# Tuning an antibody against ribosomal RNA small subunit methyltransferase G

The target is bacterial ribosomal RNA small subunit methyltransferase G.

Target sequence: MREVVRQAALTATLRRAQVLGYIGTGDIGKYIHHAQAHLQAARPTPNSKWCDLGSGGGLPGLLVALERPDLELTLIDRSVARAKFLENALREIGAAENVEVVTGDASEVAHNPLYRARYDGVFSRSFGPPSATVECAVALLSRGGRLVVSEPPEPSEERWPSGPLGALGFEKLTVVEGPPRFVTMSLANFPESGVPRKWARIRKKPLF

Starting antibody Fv, with the heavy and light chains each numbered sequentially: VH: QVQLQESGPGLVKPSQTLSLTCSFSGFSFTTGFNAIGWIRQPSGKGLEWLAYIFGDGPTYYNPSLKSRLTISKDTSKNQVSLKITSVTAADTAVYFCARVRSGYLVYWGQGTLVTVSS VL: DIQMTQSTSSLSASVGDRVTITCRASQRISGNLAWYQQKPGKAVKLLIYYASSLQSGVPSRFSGSGSGTDYTLTISSLQQEDFATYFCQQTYSIPPTFGQGTKLEIK

Predicted structure:
Amino acid sequence: MREVVRQAALTATLRRAQVLGYIGTGDIGKYIHHAQAHLQAARPTPNSKWCDLGSGGGLPGLLVALERPDLELTLIDRSVARAKFLENALREIGAAENVEVVTGDASEVAHNPLYRARYDGVFSRSFGPPSATVECAVALLSRGGRLVVSEPPEPSEERWPSGPLGALGFEKLTVVEGPPRFVTMSLANFPESGVPRKWARIRKKPLF
Amino acid sequence: QVQLQESGPGLVKPSQTLSLTCSFSGFSFTTGFNAIGWIRQPSGKGLEWLAYIFGDGPTYYNPSLKSRLTISKDTSKNQVSLKITSVTAADTAVYFCARVRSGYLVYWGQGTLVTVSS
Amino acid sequence: DIQMTQSTSSLSASVGDRVTITCRASQRISGNLAWYQQKPGKAVKLLIYYASSLQSGVPSRFSGSGSGTDYTLTISSLQQEDFATYFCQQTYSIPPTFGQGTKLEIK
């Protein structure tokens, strides 16, 4: 598929996501630029395996699939409706065979040996609070894998405490200044086998 | 278009090793999110999962048969092989291979009958 | 291992009938369930994944529902081509296990 045709398909897909309420009503060009910056901050190595955690309306996942067809990309979302939308979107942009959509709760998917510890990186944008995001992402990463999280424009330093992150097995917390702003961290040690906890525990007793 | 075709010996004597081949086309089997699975069905009975092999190498086996099973791949030929050692009459079944995506058997072969008989 | 039970092994129905086939897991599987259709001389087809999601190319008269341990496949208006054996399968854990099947026959 020619790149111009694929870019137009992505724009049309994101407009459908807006109508469905899966992404915000803002300027689609800005959403695309944000997703491009997310990919740039992640700098995936060629042919590496990445996951878009809680992909939602498909950002950054659909953009990444289009611009980096070499990546083995998994889009995870708990919503049956959003997962079906993502499957259709991938067909529309010509990436259906190169990208996997997994319907499920991330805290359960991360215990499935087909997905646990298999990713060189995880993208996260608006998945949830920092504590829930890191708990779900850490179990998906291989050793040395990176979590790359979208940040709000005016973040608090309290969002990413080094103590709890180190206890999960993360190191090398780095801020990619913006706008848009990202936080990256690398997995040094695998978490305990019980991580992530059941979603209810993650919500009620966040690790931080 | 995804296609899968099983081939096997048809008849195997007890105690021998059963060797099966799945030849496939229409998808890349070099990535970690595609797998090939083997499933069998004895005549008039249910389906039993045997093994998975992923494009990036990991293998998984049915624990009840694990010591007798070996799954392997030859990516240059687009083939996956399954071996079952020390077969008995209980191994008589139709054997299917299937493309696995997200844990689901999205495309199946037609199956090949294997009979274990003296 | 998670046991999958289809309590009905054979079911008779007429064209146009609404048919429901049930499947029970021995523990919660959180919607990680597939339905397959098997006909003699044909490749097995995936109908439903993740309990309720319709596979591409499957007629809309097929639907899936359920949660926890109890799941159903429904055919809203049975067609001649729907006479087959139907299997459920859990994908929650390895080994992925199947129900014993429900054969749908012409009344």
């Amino acid at each position: 598929m020619r790149e111009v045709v694929r870019q137009a398909a992505l724009t049309a897909t994101l407009r459908r996501a807006q109508v469905l309420g899966y992404i915000g009503t803002g300027d689609i060009g800005k959403y695309i630029h944000h997703a491009q910056a997310h990919l740039q901050a992640a700098r995936p190595t060629p042919n590496s395996k990445w996951c878009d955690l809680g992909s939602g309306g498909g950002l950054p996942g659909l953009l990444v699939a289009l611009e980096r067809p070499d990546l083995e990309l998994t889009l995870i979302d708990r919503s049956v409706a959003r997962a079906k939308f993502l499957e259709n979107a991938l067909r529309e942009i010509g990436a259906a065979e190169n990208v996997e959509v997994v319907t499920g709760d991330a805290s359960e998917v991360a215990h499935n040996p087909l997905y646990r510890a298999r990713y060189d990186g995880v993208f996260s944008r608006s998945f949830g609070p920092p504590s829930a995001t890191v708990e779900c992402a850490v179990a998906l990463l291989s050793r040395g894998g990176r979590l790359v999280v979208s940040e709000p424009p005016e973040p608090s330093e309290e969002r990413w405490p080094s103590g709890p992150l180190g206890a999960l097995g993360f190191e090398k917390l780095t801020v990619v200044e913006g706008p848009p702003r990202f936080v990256t961290m690398s997995l040094a040690n695998f978490p305990e086998s019980g991580v992530p906890r059941k979603w209810a525990r993650i919500r009620k007793k966040p690790l931080f | 278009q995804v296609q899968l075709q099983e081939s096997g010996p048809g008849l195997v004597k007890p105690s021998q090793t059963l060797s099966l081949t799945c030849s496939f086309s229409g998808f890349s089997f070099t990535t970690g999110f595609n797998a090939i699975g083997w499933i069998r069905q004895p005549s008039g009975k249910g389906l039993e999962w045997l093994a998975y092999i992923f494009g990036d190498g990991p293998t998984y086996y049915n624990p009840s048969l694990k010591s007798r099973l070996t799954i392997s791949k030859d990516t240059s030929k687009n083939q996956v092989s399954l071996k079952i050692t020390s077969v008995t009459a209980a191994d008589t079944a139709v054997y299917f291979c299937a493309r696995v995506r997200s844990g689901y058997l999205v495309y199946w072969g037609q199956g090949t009958l294997v009979t274990v008989s003296s | 291992d998670i046991q999958m039970t289809q309590s009905t092994s054979s079911l008779s129905a007429s064209v146009g009938d609404r048919v429901t086939i049930t499947c029970r897991a021995s523990q919660r599987i959180s919607g990680n369930l597939a339905w397959y259709q098997q006909k003699p001389g044909k490749a097995v087809k995936l109908l439903i994944y993740y309990a309720s999601s319709l596979q591409s190319g499957v007629p809309s008269r097929f639907s899936g529902s359920g949660s926890g341990t109890d799941y159903t496949l429904t055919i809203s208006s049975l067609q001649q081509e729907d006479f087959a054996t139907y299997f459920c399968q859990q994908t929650y854990s390895i080994p992925p296990t199947f129900g014993q099947g429900t054969k749908l026959e012409i009344k």

All structures and binding effects here are computed rather than measured, so they may be mistaken.

## 1. Light N32R

The first candidate puts arginine in place of light N32, a CDR-L1 residue with no consistent target contact. The replacement is predicted to be severely damaging, and the starting design remains the running best. The complex cannot be modelled reliably, so contacts offer no explanation, though a long, charged side chain may be hard to accommodate here.

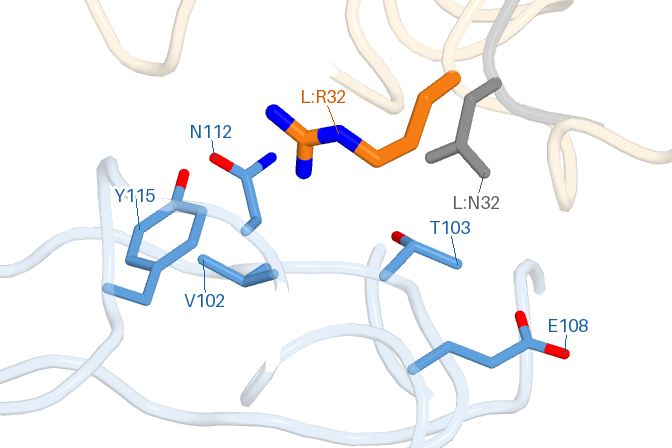
Light N32R, with the old side chain in gray, the new one in orange, and target V102, T103, E108, N112 and Y115 in blue. Each close-up shows one of several predicted models, with close polar atoms joined by dashes; the discussion ignores those that don't recur across predictions.

## 2. Light Y50L

Light Y50, in CDR-L2, rests against target V80, T103 and G104. Changing it to leucine is expected to reduce affinity, so the tyrosine stays. The candidate's binding geometry is uncertain, but a flat ring plausibly covers the surface around a glycine better than a branched side chain does.

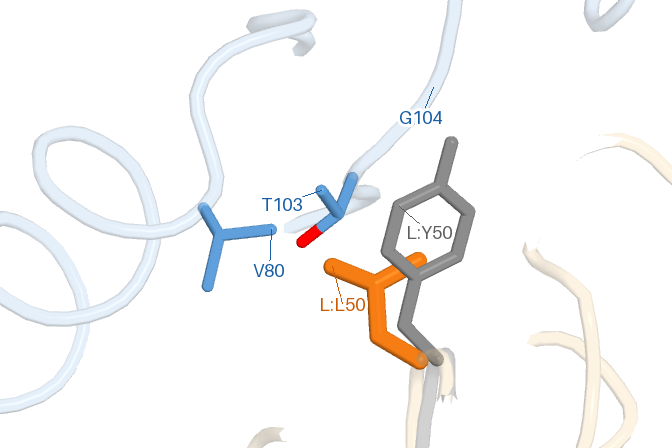
Light Y50L, overlaid on the earlier design's pose, with target V80, T103 and G104.

## 3. Heavy F33L

In CDR-H1, leucine replaces heavy F33, which lies against target E72, N98 and E100. This is expected to enhance affinity greatly, and the candidate becomes the running best. Leucine touches the same residues, so the contacts alone do not explain the gain. Perhaps a smaller nonpolar side chain settles more easily against these target strands.

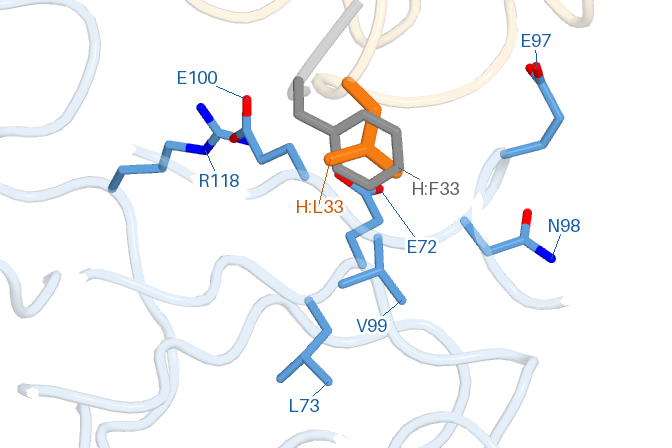
Heavy F33L among target residues including E72, N98 and E100.

## 4. Heavy R101W

Heavy R101, in CDR-H3, hydrogen bonds to the backbone of target A96, E97 and V99. Tryptophan here is predicted to be highly damaging, and the arginine is retained. No dependable pose emerges. Arginine can offer hydrogen bonds to neighbouring backbone carbonyls simultaneously, an arrangement that a rigid indole probably cannot reproduce.

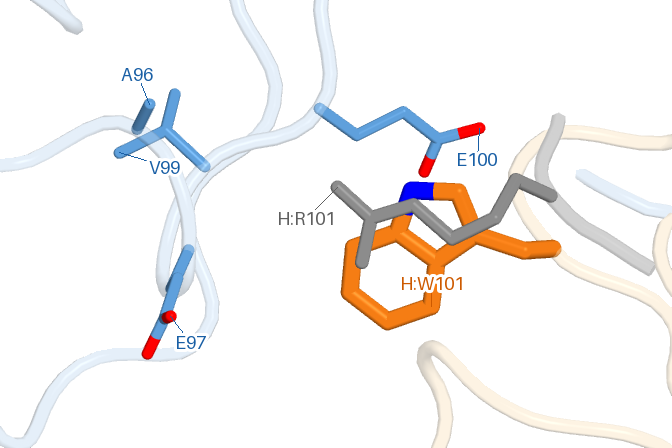
Heavy R101W with target A96, E97, V99 and E100.

## 5. Heavy R99K

Also in CDR-H3, heavy R99 forms a salt bridge with target E97, and this candidate exchanges it for lysine. Affinity is expected to fall, leaving the running best unchanged. Lysine keeps the positive charge but makes no lasting contact with the target. The bridge seems to need arginine's longer reach or its broad, forked tip.

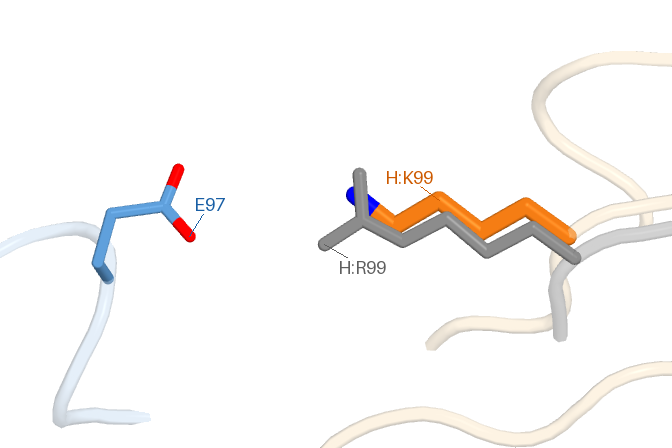
Heavy R99K with target E97.

## 6. Heavy Y52R + light S53F

This candidate changes both heavy Y52 in CDR-H2, which has no stable target contact, and light S53 in CDR-L2, which only grazes target V80. The pair is expected to reduce affinity sharply, and neither replacement is kept. With no trustworthy model of the complex and both changes made together, the loss cannot be assigned to either the new charge or the new ring.

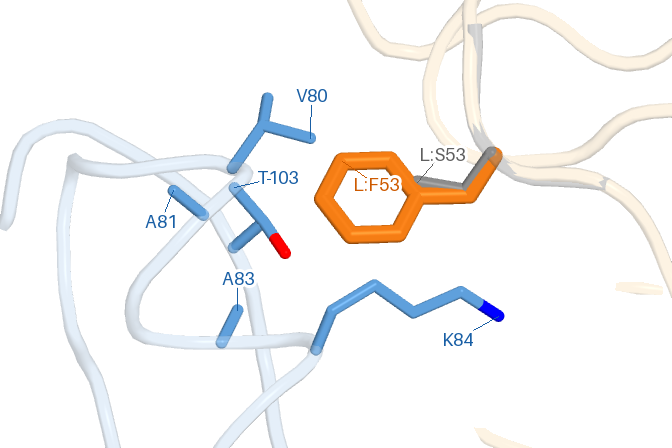
Light S53F, overlaid on the earlier design's pose, with target V80, A81, A83, K84 and T103.

## 7. Heavy R101Q

Glutamine now takes the place of heavy R101, the partner of the target backbone at A96, E97 and V99. The prediction is a large reduction in affinity, so arginine stays. The antibody cannot be placed on the target with confidence. Glutamine can donate hydrogen bonds, but it is shorter and neutral, which suggests that polarity alone is insufficient here.

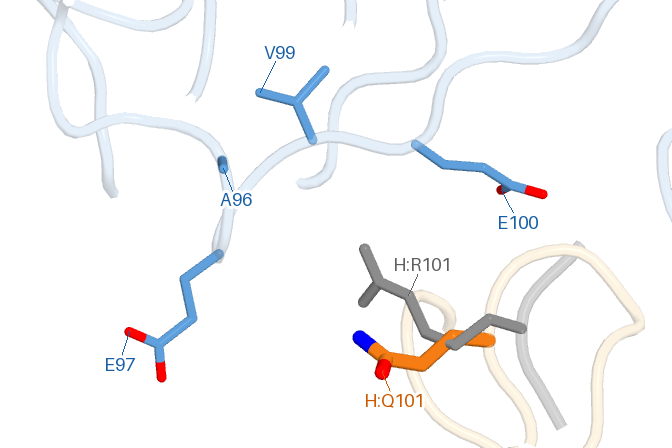
Heavy R101Q with target A96, E97, V99 and E100.

## 8. Light Y92L

Light Y92, in CDR-L3, makes only glancing contact with target E108 and N112. Replacing it with leucine is predicted to be advantageous, and light Y92L joins heavy F33L in the running best. The backbone of light L92 hydrogen bonds to target N112. The side chain's contribution may therefore be indirect, with removal of the bulky ring letting the loop sit more favourably.

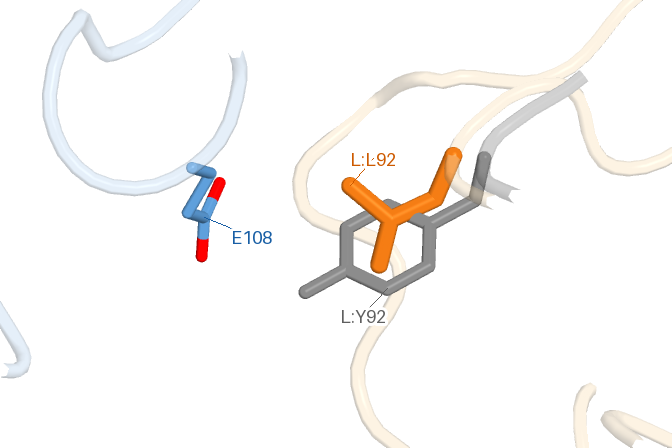
Light Y92L with target E108.

## 9. Heavy L33N

In the running best, heavy L33 sits against target N98 and E100. Asparagine, similar in size but polar, is expected to reduce affinity, so leucine is carried forward.

Heavy N33 still touches target E100 and hydrogen bonds to K49, T74, E100 and the backbone of L73, while its own backbone bonds to E72. Heavy S102 gains contacts with target E100, and heavy D56 no longer sits near the like-charged target E72. However, heavy T31 loses its packing against target E72, and heavy R101 loses its bond to the target E97 backbone. The new hydrogen bonds may not repay these losses and the cost of stripping water from an amide.

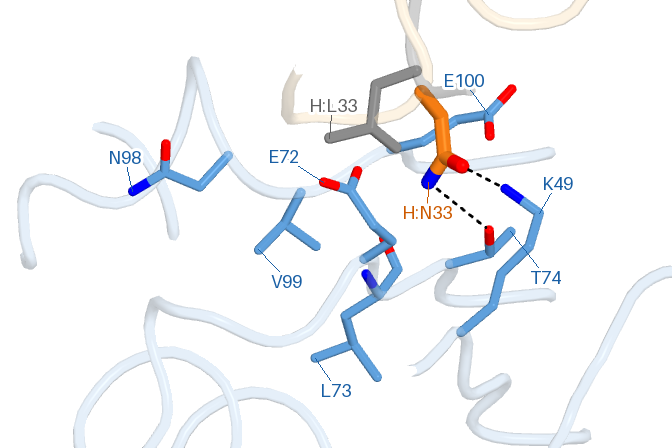
Heavy L33N with target K49, E72, L73, T74, N98, V99 and E100.

## 10. Heavy R101Y

This candidate puts tyrosine where heavy R101 bonds to the backbone of target A96, E97 and V99. It is predicted to be very damaging and is set aside. As with tryptophan and glutamine, the pose is unresolved. Together, these results suggest that the site needs arginine's combination of length, charge and hydrogen bond donors.

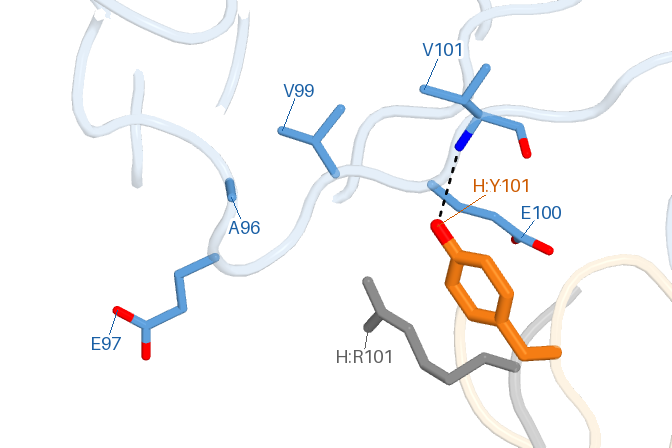
Heavy R101Y with target A96, E97, V99, E100 and V101.

## 11. Light N32F + light I94L

Phenylalanine replaces light N32, which now brushes target T103 and E108, while leucine replaces light I94, a CDR-L3 residue resting on target P113. Together they are expected to enhance affinity, and both enter the running best.

Light F32 lies against target G104, E108 and V109, and light L94 maintains the contact with P113. The ring's added packing is a plausible source of the gain, but neither replacement is tested alone, so the credit belongs to the pair.

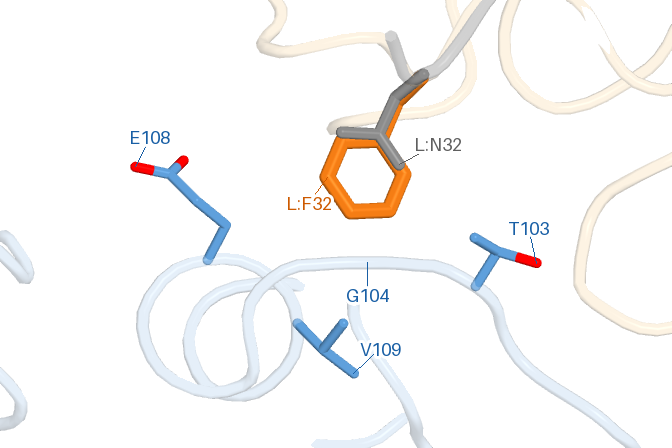
Light N32F with target T103, G104, E108 and V109.

## 12. Light S53R

Light S53 is in faint contact with target V80 and K84. Arginine at this position is expected to reduce affinity substantially, and the serine is kept.

Light R53 leans on target V80 and K84, forms a salt bridge with E87 and hydrogen bonds to T103. Meanwhile, light Y49 loses its hydrogen bond to target K84, light Y50 trades target V80 for V102, and heavy R101 loses its bond to the target E97 backbone. A large side chain here probably unsettles its neighbours, which would also fit the candidate containing light S53F.

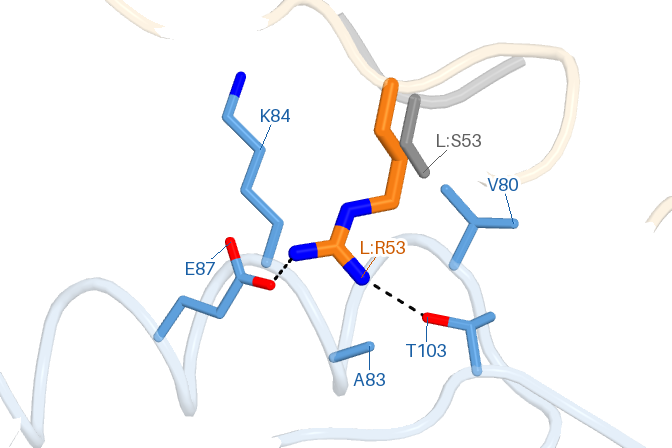
Light S53R with target V80, A83, K84, E87 and T103.

## 13. Light F32Y

Tyrosine adds just a hydroxyl to light F32, the ring covering target G104, E108 and V109. The change is predicted to be strongly damaging, so phenylalanine remains.

Light Y32 hydrogen bonds to target E108 and the backbone of D105. It still meets G104 and E108 but no longer V109, and the backbones of light T91 and L92 lose their bonds to target N112. Satisfying the hydroxyl may shift the ring and draw CDR-L3 out of position.

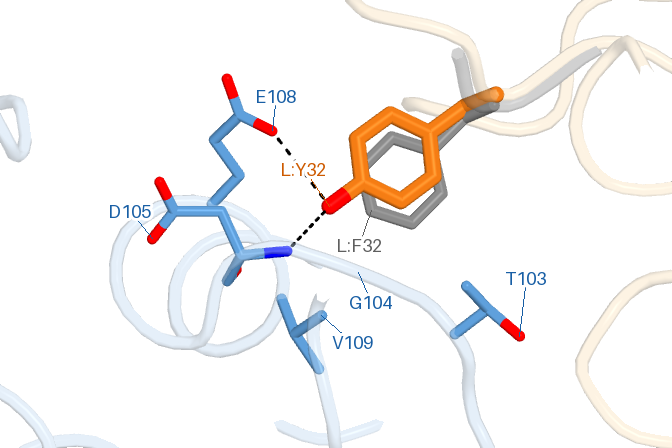
Light F32Y with target T103, G104, D105, E108 and V109.

## 14. Heavy A35I

Heavy A35, in CDR-H1, makes no persistent contact with the target. Enlarging it to isoleucine is predicted to be advantageous, and this candidate becomes the running best.

Heavy I35 reaches target L114, likely filling a nonpolar gap. Heavy Y60 leaves L114 to pack against and hydrogen bond with target R118, which loses its bond to the heavy G32 backbone. The backbone of heavy S102 also gains a bond to target E100, so some of the benefit may come from these rearrangements.

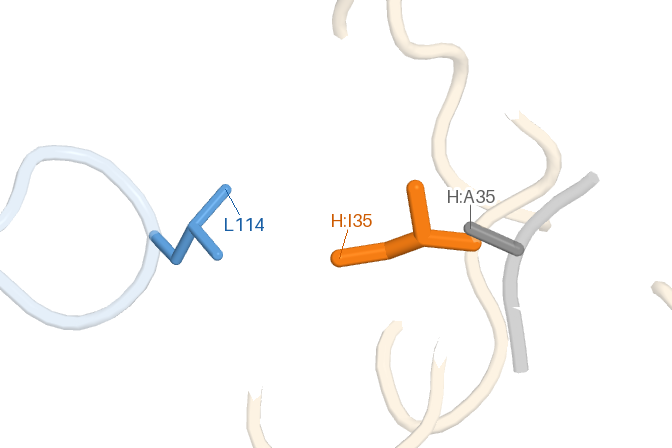
Heavy A35I with target L114.

## What this target wants from a binder

The best design overall carries heavy F33L + heavy A35I + light N32F + light Y92L + light I94L. It is expected to have greatly enhanced affinity over the start, and its interface is modelled with confidence.

Final sequence: VH: QVQLQESGPGLVKPSQTLSLTCSFSGFSFTTGLNIIGWIRQPSGKGLEWLAYIFGDGPTYYNPSLKSRLTISKDTSKNQVSLKITSVTAADTAVYFCARVRSGYLVYWGQGTLVTVSS VL: DIQMTQSTSSLSASVGDRVTITCRASQRISGFLAWYQQKPGKAVKLLIYYASSLQSGVPSRFSGSGSGTDYTLTISSLQQEDFATYFCQQTLSLPPTFGQGTKLEIK

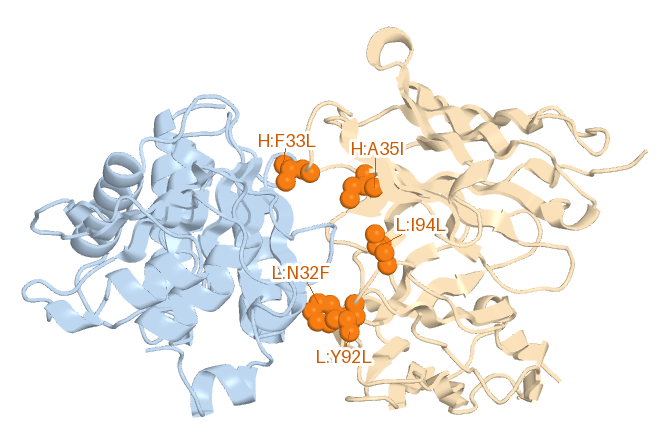
The whole final complex, with the target in pale blue, the binder in pale orange and side chains that differ from the start as orange spheres.

The predictions favour arginine at both heavy 99 and heavy 101, the former pairing with target E97 and the latter bonding to the backbone of A96, E97 and V99. Beside them, heavy S102 bonds to target E100, V101 and Y115. On the light chain, Y49 engages target K84 and E87, while tyrosine is preferred to leucine at light 50, over target V80, T103 and G104.

Around these contacts, the models favour well-fitted nonpolar side chains. Leucine suits heavy 33 against target E72, N98 and E100, and isoleucine at heavy 35 joins heavy Y52 and F54 around target L114. Phenylalanine suits light 32 over target G104, E108 and V109. In CDR-L3, light L94 rests on target P113, and leucine at light 92 accommodates backbone bonding to target N112.

The predictions argue against replacing either CDR-H3 arginine, enlarging light S53, or putting polar groups at heavy 33 or light 32. Heavy L33N, light S53R and light F32Y all add hydrogen bonds yet lower predicted affinity, so weigh any new contact against the ones it displaces.